# Nanobody variants against a Methanomicrobiales plasmid stabilization protein

The site on this plasmid stabilization system protein from Methanomicrobiales posed a mixed chemical problem. A binder had to accommodate charged lysines beside hydrophobic helical residues, along with exposed backbone on a strand and a loop. All structures and outcomes here were predicted computationally, and none was tested by experiment.

Target sequence: MYKLIFSEEALKYLSQIPKKNLVHVKEVISLCLGEYLKKITRRCNKKLLKGSKKRTYRLHISMTHTAFYRIDDENKRVLIDDVMGINQAHSRYGLY

Starting nanobody: EVQLVESGGGLVQPGGSLRLSCAASGRTSGIRYSAWYRQAPGKGRELVAGINGANTTDYADSVKGRFTISRDNAKNTLYLQMNSLRPEDTAVYYCVADVAVPPPGEGGLYVLEDYWGQGTLVTVSS

Modelled complex:
Amino acid sequence: MYKLIFSEEALKYLSQIPKKNLVHVKEVISLCLGEYLKKITRRCNKKLLKGSKKRTYRLHISMTHTAFYRIDDENKRVLIDDVMGINQAHSRYGLY
Amino acid sequence: EVQLVESGGGLVQPGGSLRLSCAASGRTSGIRYSAWYRQAPGKGRELVAGINGANTTDYADSVKGRFTISRDNAKNTLYLQMNSLRPEDTAVYYCVADVAVPPPGEGGLYVLEDYWGQGTLVTVSS
């Protein structure tokens, strides 16, 4: 299992949502970026952002949140760069 | 690391009140969320109440209006005020903290870890 590493920006956002939402976000991240990191499943809505400078992916978390992440295979880590609301995420795709 | 110690559990009659406390020690500055969970006999653990870094609280539907989560940051202590207790509230109550832990040599990056107390038993019975 790769280690899940959060940026300060991701944690800042996560610190401002209700605990039950945090529980859900952590469950989806753990499933989709842990067990299903490199596997396709209907349970995980992941996409590589084409043209991104750092091979950035996004994970949709239900209909409410999006996580942006990179995979560091050398150090066996997933780097979660941002978490944000899904509407905000659409305006941010070009920044990766 | 972070250690969590619960207190305040006990036997109480229906309609009574209890106040649970959870003292945190160690690297408490990394705590981003605090919560109370409970586990009744033969059941899974369930979230009872949570409080985030912005003091936003949330509650399970079954305890809304009866339980209040609060914290005292100066004392590193989390509280659960439980009023109008019912037999269905009988459970072991756990204090939980989500802690941001920086990995060595990597500024601005964090692992998010859950720490759990040992639990305190609350029994509501006549």

Numbering runs sequentially along each chain, without an antibody scheme. All mutations were in the binder, and each variant was compared with the template, the best design up to that point.

1. P103→V replaced a CDR3 proline that had no stable contact with the target. It seemed from the prediction that this mutation favored binding, and the variant became the template. V103 rested against target I5, probably adding hydrophobic contact with the strand, and binder R32 gained a salt bridge to target E8.

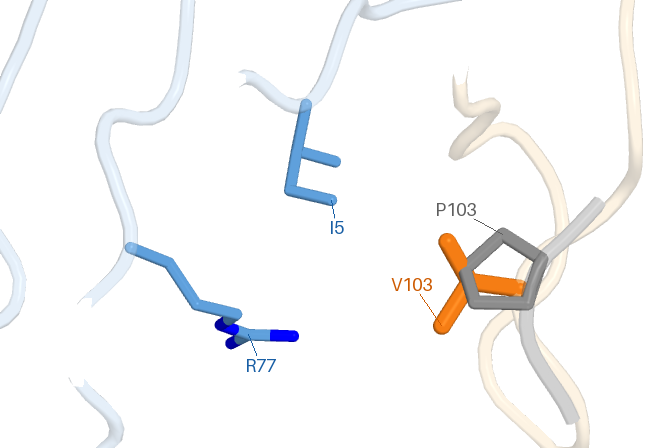
P103→V near target I5 and R77, with the old side chain gray, the new one orange and target residues blue. Each close-up shows one of several predicted models, with close polar atoms joined by dashes; a bond that most other predictions lack is treated as absent in the text.

2. D114→S removed a CDR3 carboxylate paired with target K26. In this variant, predicted recognition was about equal to that of the template, which was kept. Serine hydrogen-bonded to the same lysine, perhaps compensating for the lost salt bridge.

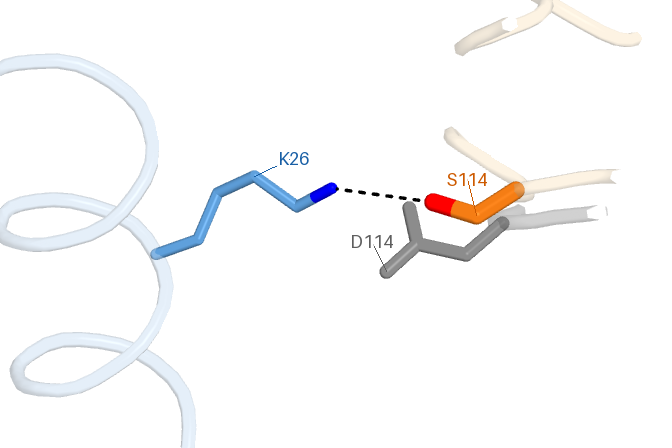
D114→S beside target K26.

3. Y110→V changed a CDR3 tyrosine that touched target E8 and L11, hydrogen-bonded to E8 and paired with the backbone of F6. Carrying it, the binder formed a far weaker predicted interaction than the template. Valine kept the backbone bond and touched target F6 and L11, but the E8 contacts disappeared, as did the bridge from binder D114 to target K26. These losses may have contributed.

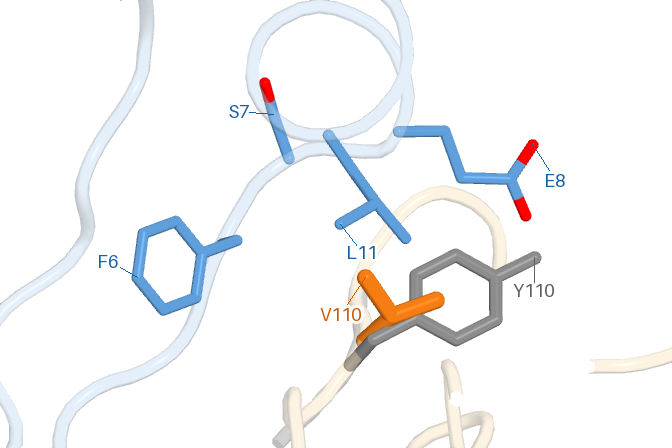
Y110→V with target F6, S7, E8 and L11.

4. R32→I + G107→P replaced a CDR1 arginine bridged to target E8 and a CDR3 glycine with no lasting contact. The computed verdict was improvement, and both entered the template. I32 lay against target S15, while P107 made no steady contact, and binder Y33, A35 and L47 each lost one. New packing or a stiffer loop could have helped, but the effects were not separated.

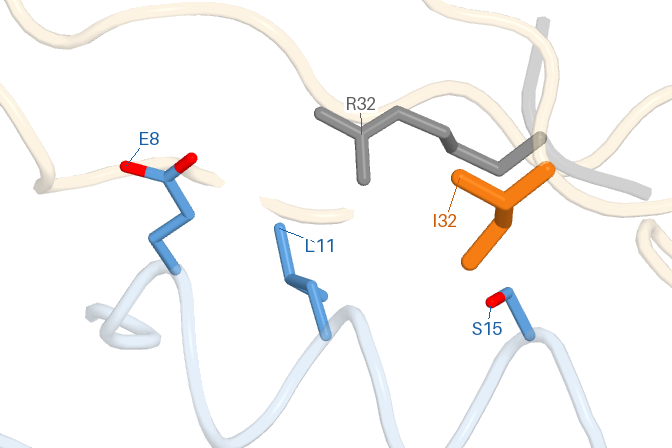
R32→I with target E8, L11 and S15.

5. N52→Q + D98→W altered a CDR2 asparagine bonded to the backbone of target Q16 and I17, and a CDR3 aspartate bridging target K19 and K26. In the model, the pair seemed unfavorable to binding. Q52 bonded instead to the backbone of target L14 and S15, and W98 lay on target L22, V23 and K26. Losing the aspartate's salt bridges, along with the bond from binder G53 to target S15, plausibly outweighed the added packing.

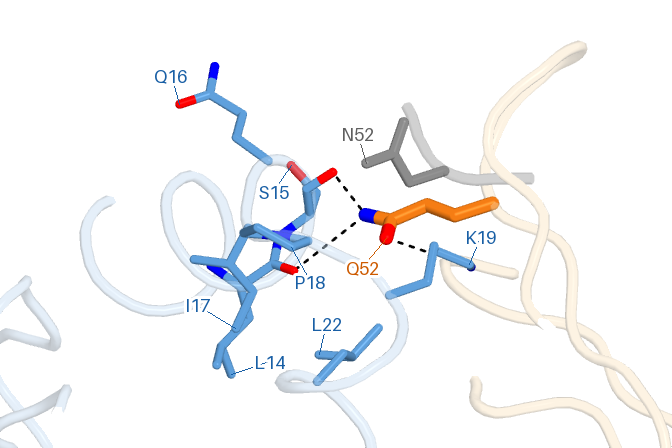
N52→Q with target L14 through K19 and L22.

6. Y33→W + D98→K changed the same aspartate and a CDR1 tyrosine that touched target P18, K19 and L22 and bonded to the K19 backbone. Predicted recognition was poorer than in the template. W33 retained contact with target K19 and L22, while K98 touched only L22. A positive charge near two lysines was a likely liability, though the bulkier ring may also have mattered.

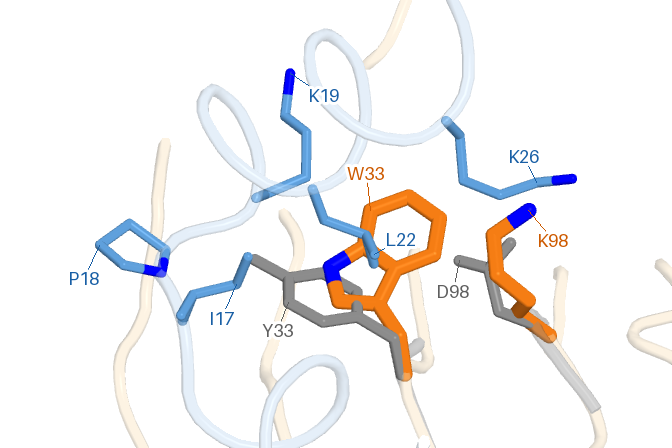
Y33→W + D98→K with target I17, P18, K19, L22 and K26.

7. V103→T put a hydroxyl on the side chain resting against target I5. With it, the modelled interaction roughly matched that of the template, so valine stayed. Threonine only grazed I5, suggesting that close packing there was not essential.

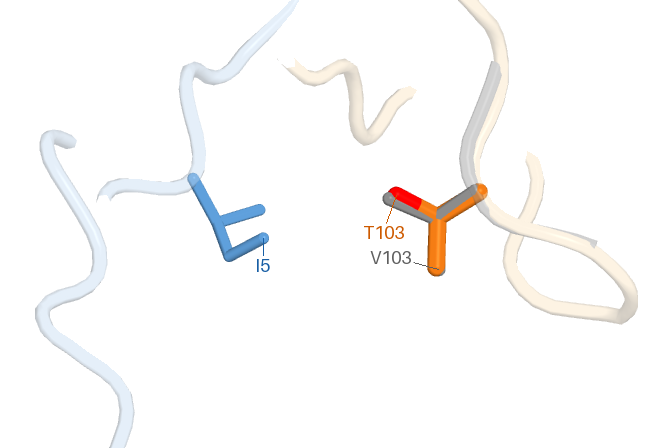
V103→T beside target I5.

8. D58→I replaced a CDR2 aspartate hydrogen-bonded to the backbone of target K20. The predicted verdict was severe impairment. Isoleucine touched target K19 and K20 but could not accept that bond. A carboxylate probably suited both the exposed amide at the start of this helix and the nearby positive charges.

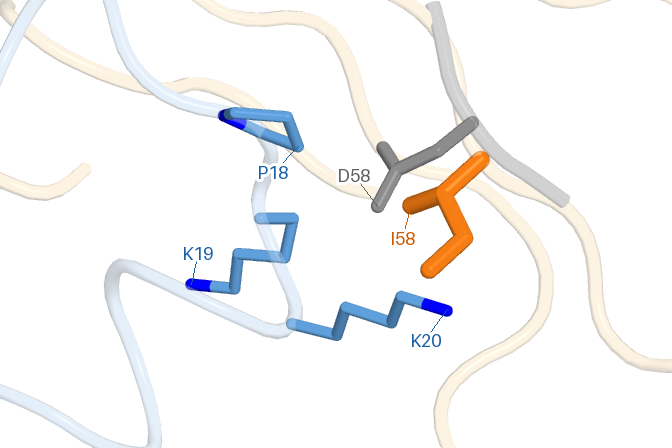
D58→I with target P18, K19 and K20.

9. D98→W, this time alone, removed the aspartate bridging target K19 and K26. Placed in the template, it appeared highly unfavorable to predicted binding. Tryptophan again covered target L22, V23 and K26, and binder D114 picked up a bridge to K26, but these apparently could not replace the double charge pairing. The contacts did not explain why the penalty had been milder alongside N52→Q.

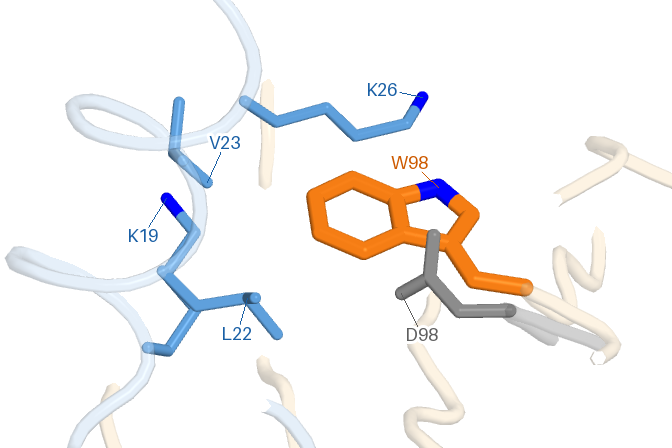
D98→W with target K19, L22, V23 and K26.

10. D58→L exchanged the aspartate bonded to the target K20 backbone for leucine. Computed recognition was poorer than in the template. Like isoleucine, leucine met target K19 and K20 without the hydrogen bond, pointing to the same cause, although its cost was smaller.

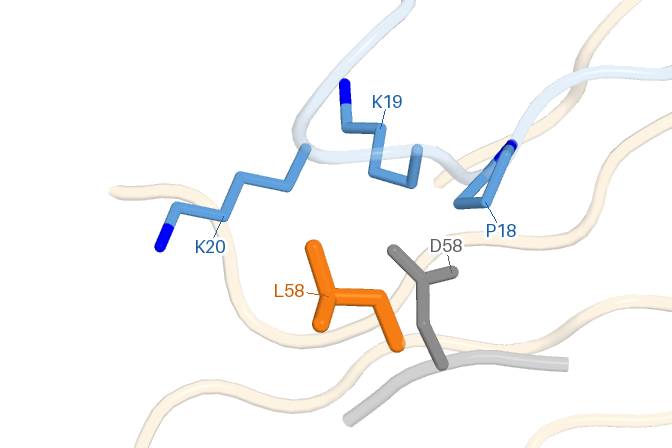
D58→L with target P18, K19 and K20.

11. G53→H added a side chain to a CDR2 residue whose backbone bonded to that of target S15. The resulting interaction was predicted to be about as strong as that of the template, which stayed unchanged. Histidine lost the bond but leaned on S15, possibly an even trade.

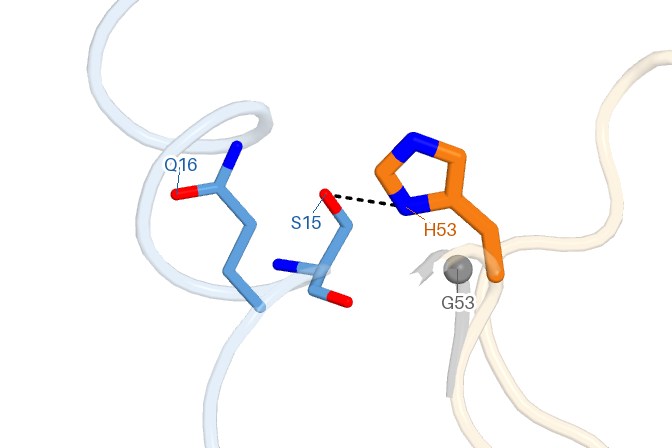
G53→H with target S15 and Q16.

12. G53→R placed a long, charged side chain on the same backbone partner of target S15. The computed verdict was essentially no change, and glycine remained. Arginine kept the bond and also lay against S15, suggesting room for a side chain but little reward for one.

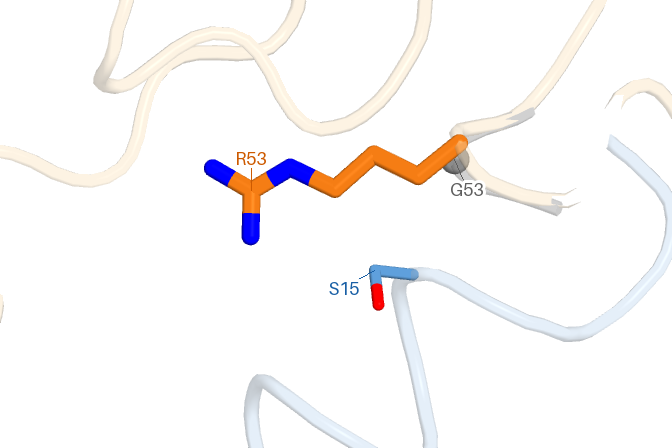
G53→R beside target S15.

13. V111→R replaced a CDR3 valine touching target K3. It seemed inconsequential for predicted binding and was not carried forward. Arginine touched target I5 instead, so one modest strand contact may have substituted for another.

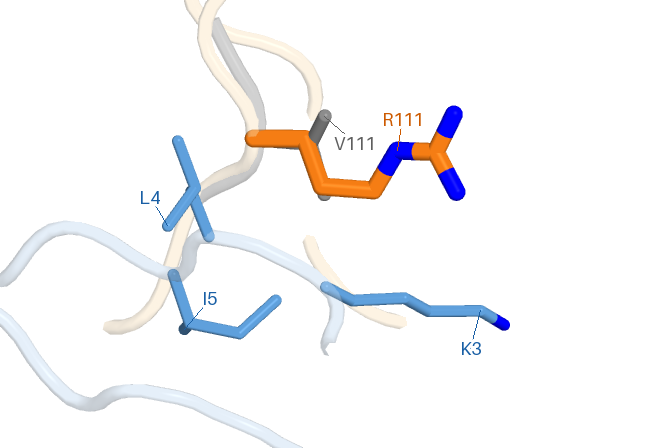
V111→R with target K3, L4 and I5.

14. Y110→S shortened the tyrosine that lay on target E8 and L11 and paired with the F6 backbone. Modelled recognition was about equal to that of the template, which was retained. Serine preserved the backbone bond, and binder A100 gained contact with target L11, perhaps covering for the ring. Ring loss alone therefore seemed an insufficient explanation for the valine result, which might have reflected valine's branched shape or the earlier template.

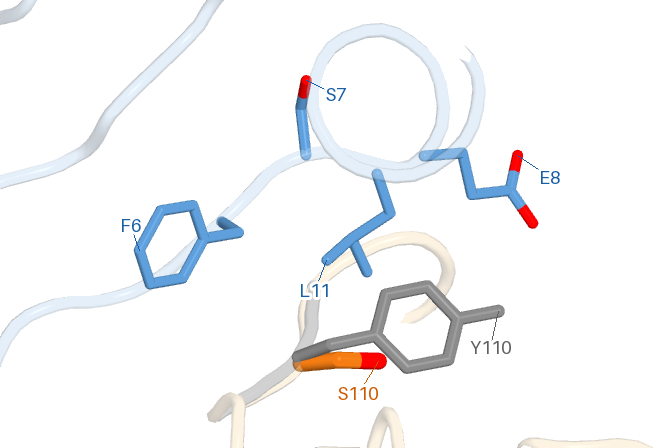
Y110→S with target F6, S7, E8 and L11.

15. Y33→F + E106→G removed the hydroxyl of the tyrosine against target P18, K19 and L22, and a CDR3 carboxylate paired with target R77. Carrying both, the binder roughly matched the template in predicted strength, and neither was adopted. F33 lacked the hydrogen bond but also reached target L14, S15 and I17, while G106 made no stable contact. Broader packing may have offset the lost salt bridge, or both mutations may have mattered little.

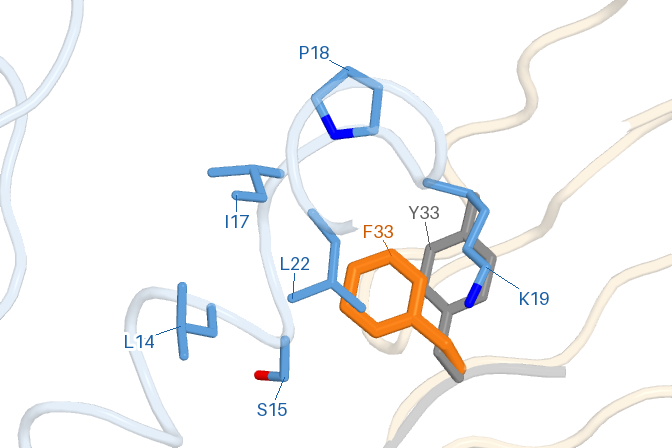
Y33→F with target L14, S15, I17, P18, K19 and L22.

16. Y33→A reduced that tyrosine to a methyl group, removing the ring against target P18, K19 and L22 and its bond to the K19 backbone. The predicted verdict was a large improvement, and the variant became the template. Alanine only brushed target K19 and L22, but binder I32, A35 and L47 gained contacts with target L14, K19 and K20, respectively. Removing bulk may have let the surfaces settle closer. The last two contacts had also appeared in variant 15, however, so they could not explain the gain alone.

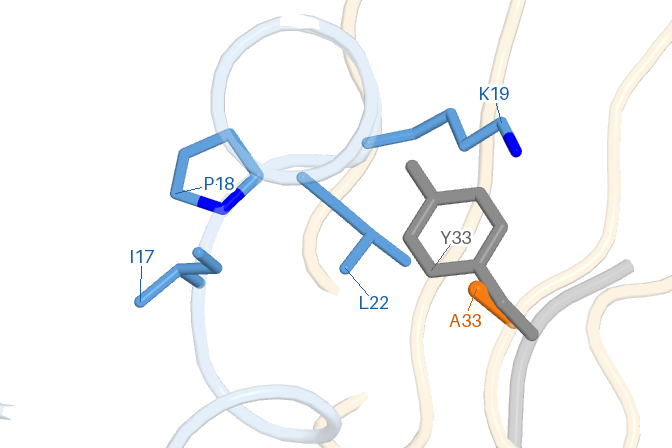
Y33→A with target I17, P18, K19 and L22.

The best design overall was variant 16, carrying R32→I + Y33→A + P103→V + G107→P. It was predicted to bind far better than the starting nanobody, with a confidently modelled interface.

Final sequence: EVQLVESGGGLVQPGGSLRLSCAASGRTSGIIASAWYRQAPGKGRELVAGINGANTTDYADSVKGRFTISRDNAKNTLYLQMNSLRPEDTAVYYCVADVAVPVPGEPGLYVLEDYWGQGTLVTVSS

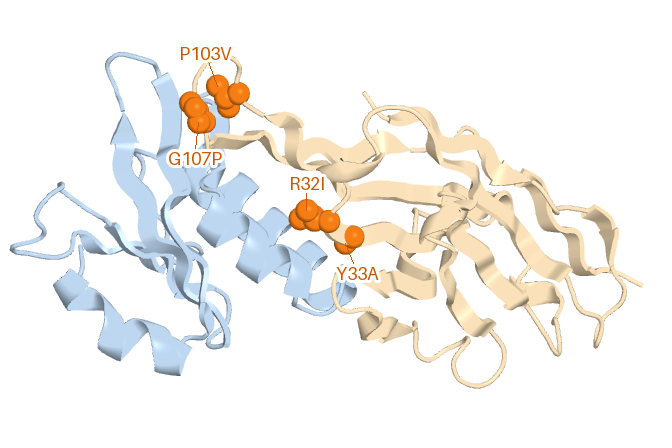
The final complex, with the target pale blue, the binder pale orange and side chains that differ from the start as orange spheres.

Against this target, the predictions favored acidic side chains facing the lysine-rich helix, with binder D98 bridging target K19 and K26 and binder D58 bonding to the backbone of target K19 and K20. Nearby they favored a small alanine at binder position 33, beside I32 on target L14 and S15, although I32 was assessed only together with P107. Binder N52 and G53 held the target backbone from S15 to I17. Along the strand, the preferred design paired the backbones of binder G108 and Y110 with target E8 and F6, and set binder V103, L109 and L112 against target I5, F6 and L11. Binder positions 53, 111 and 114 tolerated the substitutions tried, as 103 did threonine. The predictions argued against hydrophobic replacements for either key aspartate and against valine at 110 in the template tested, and less directly against lysine at 98.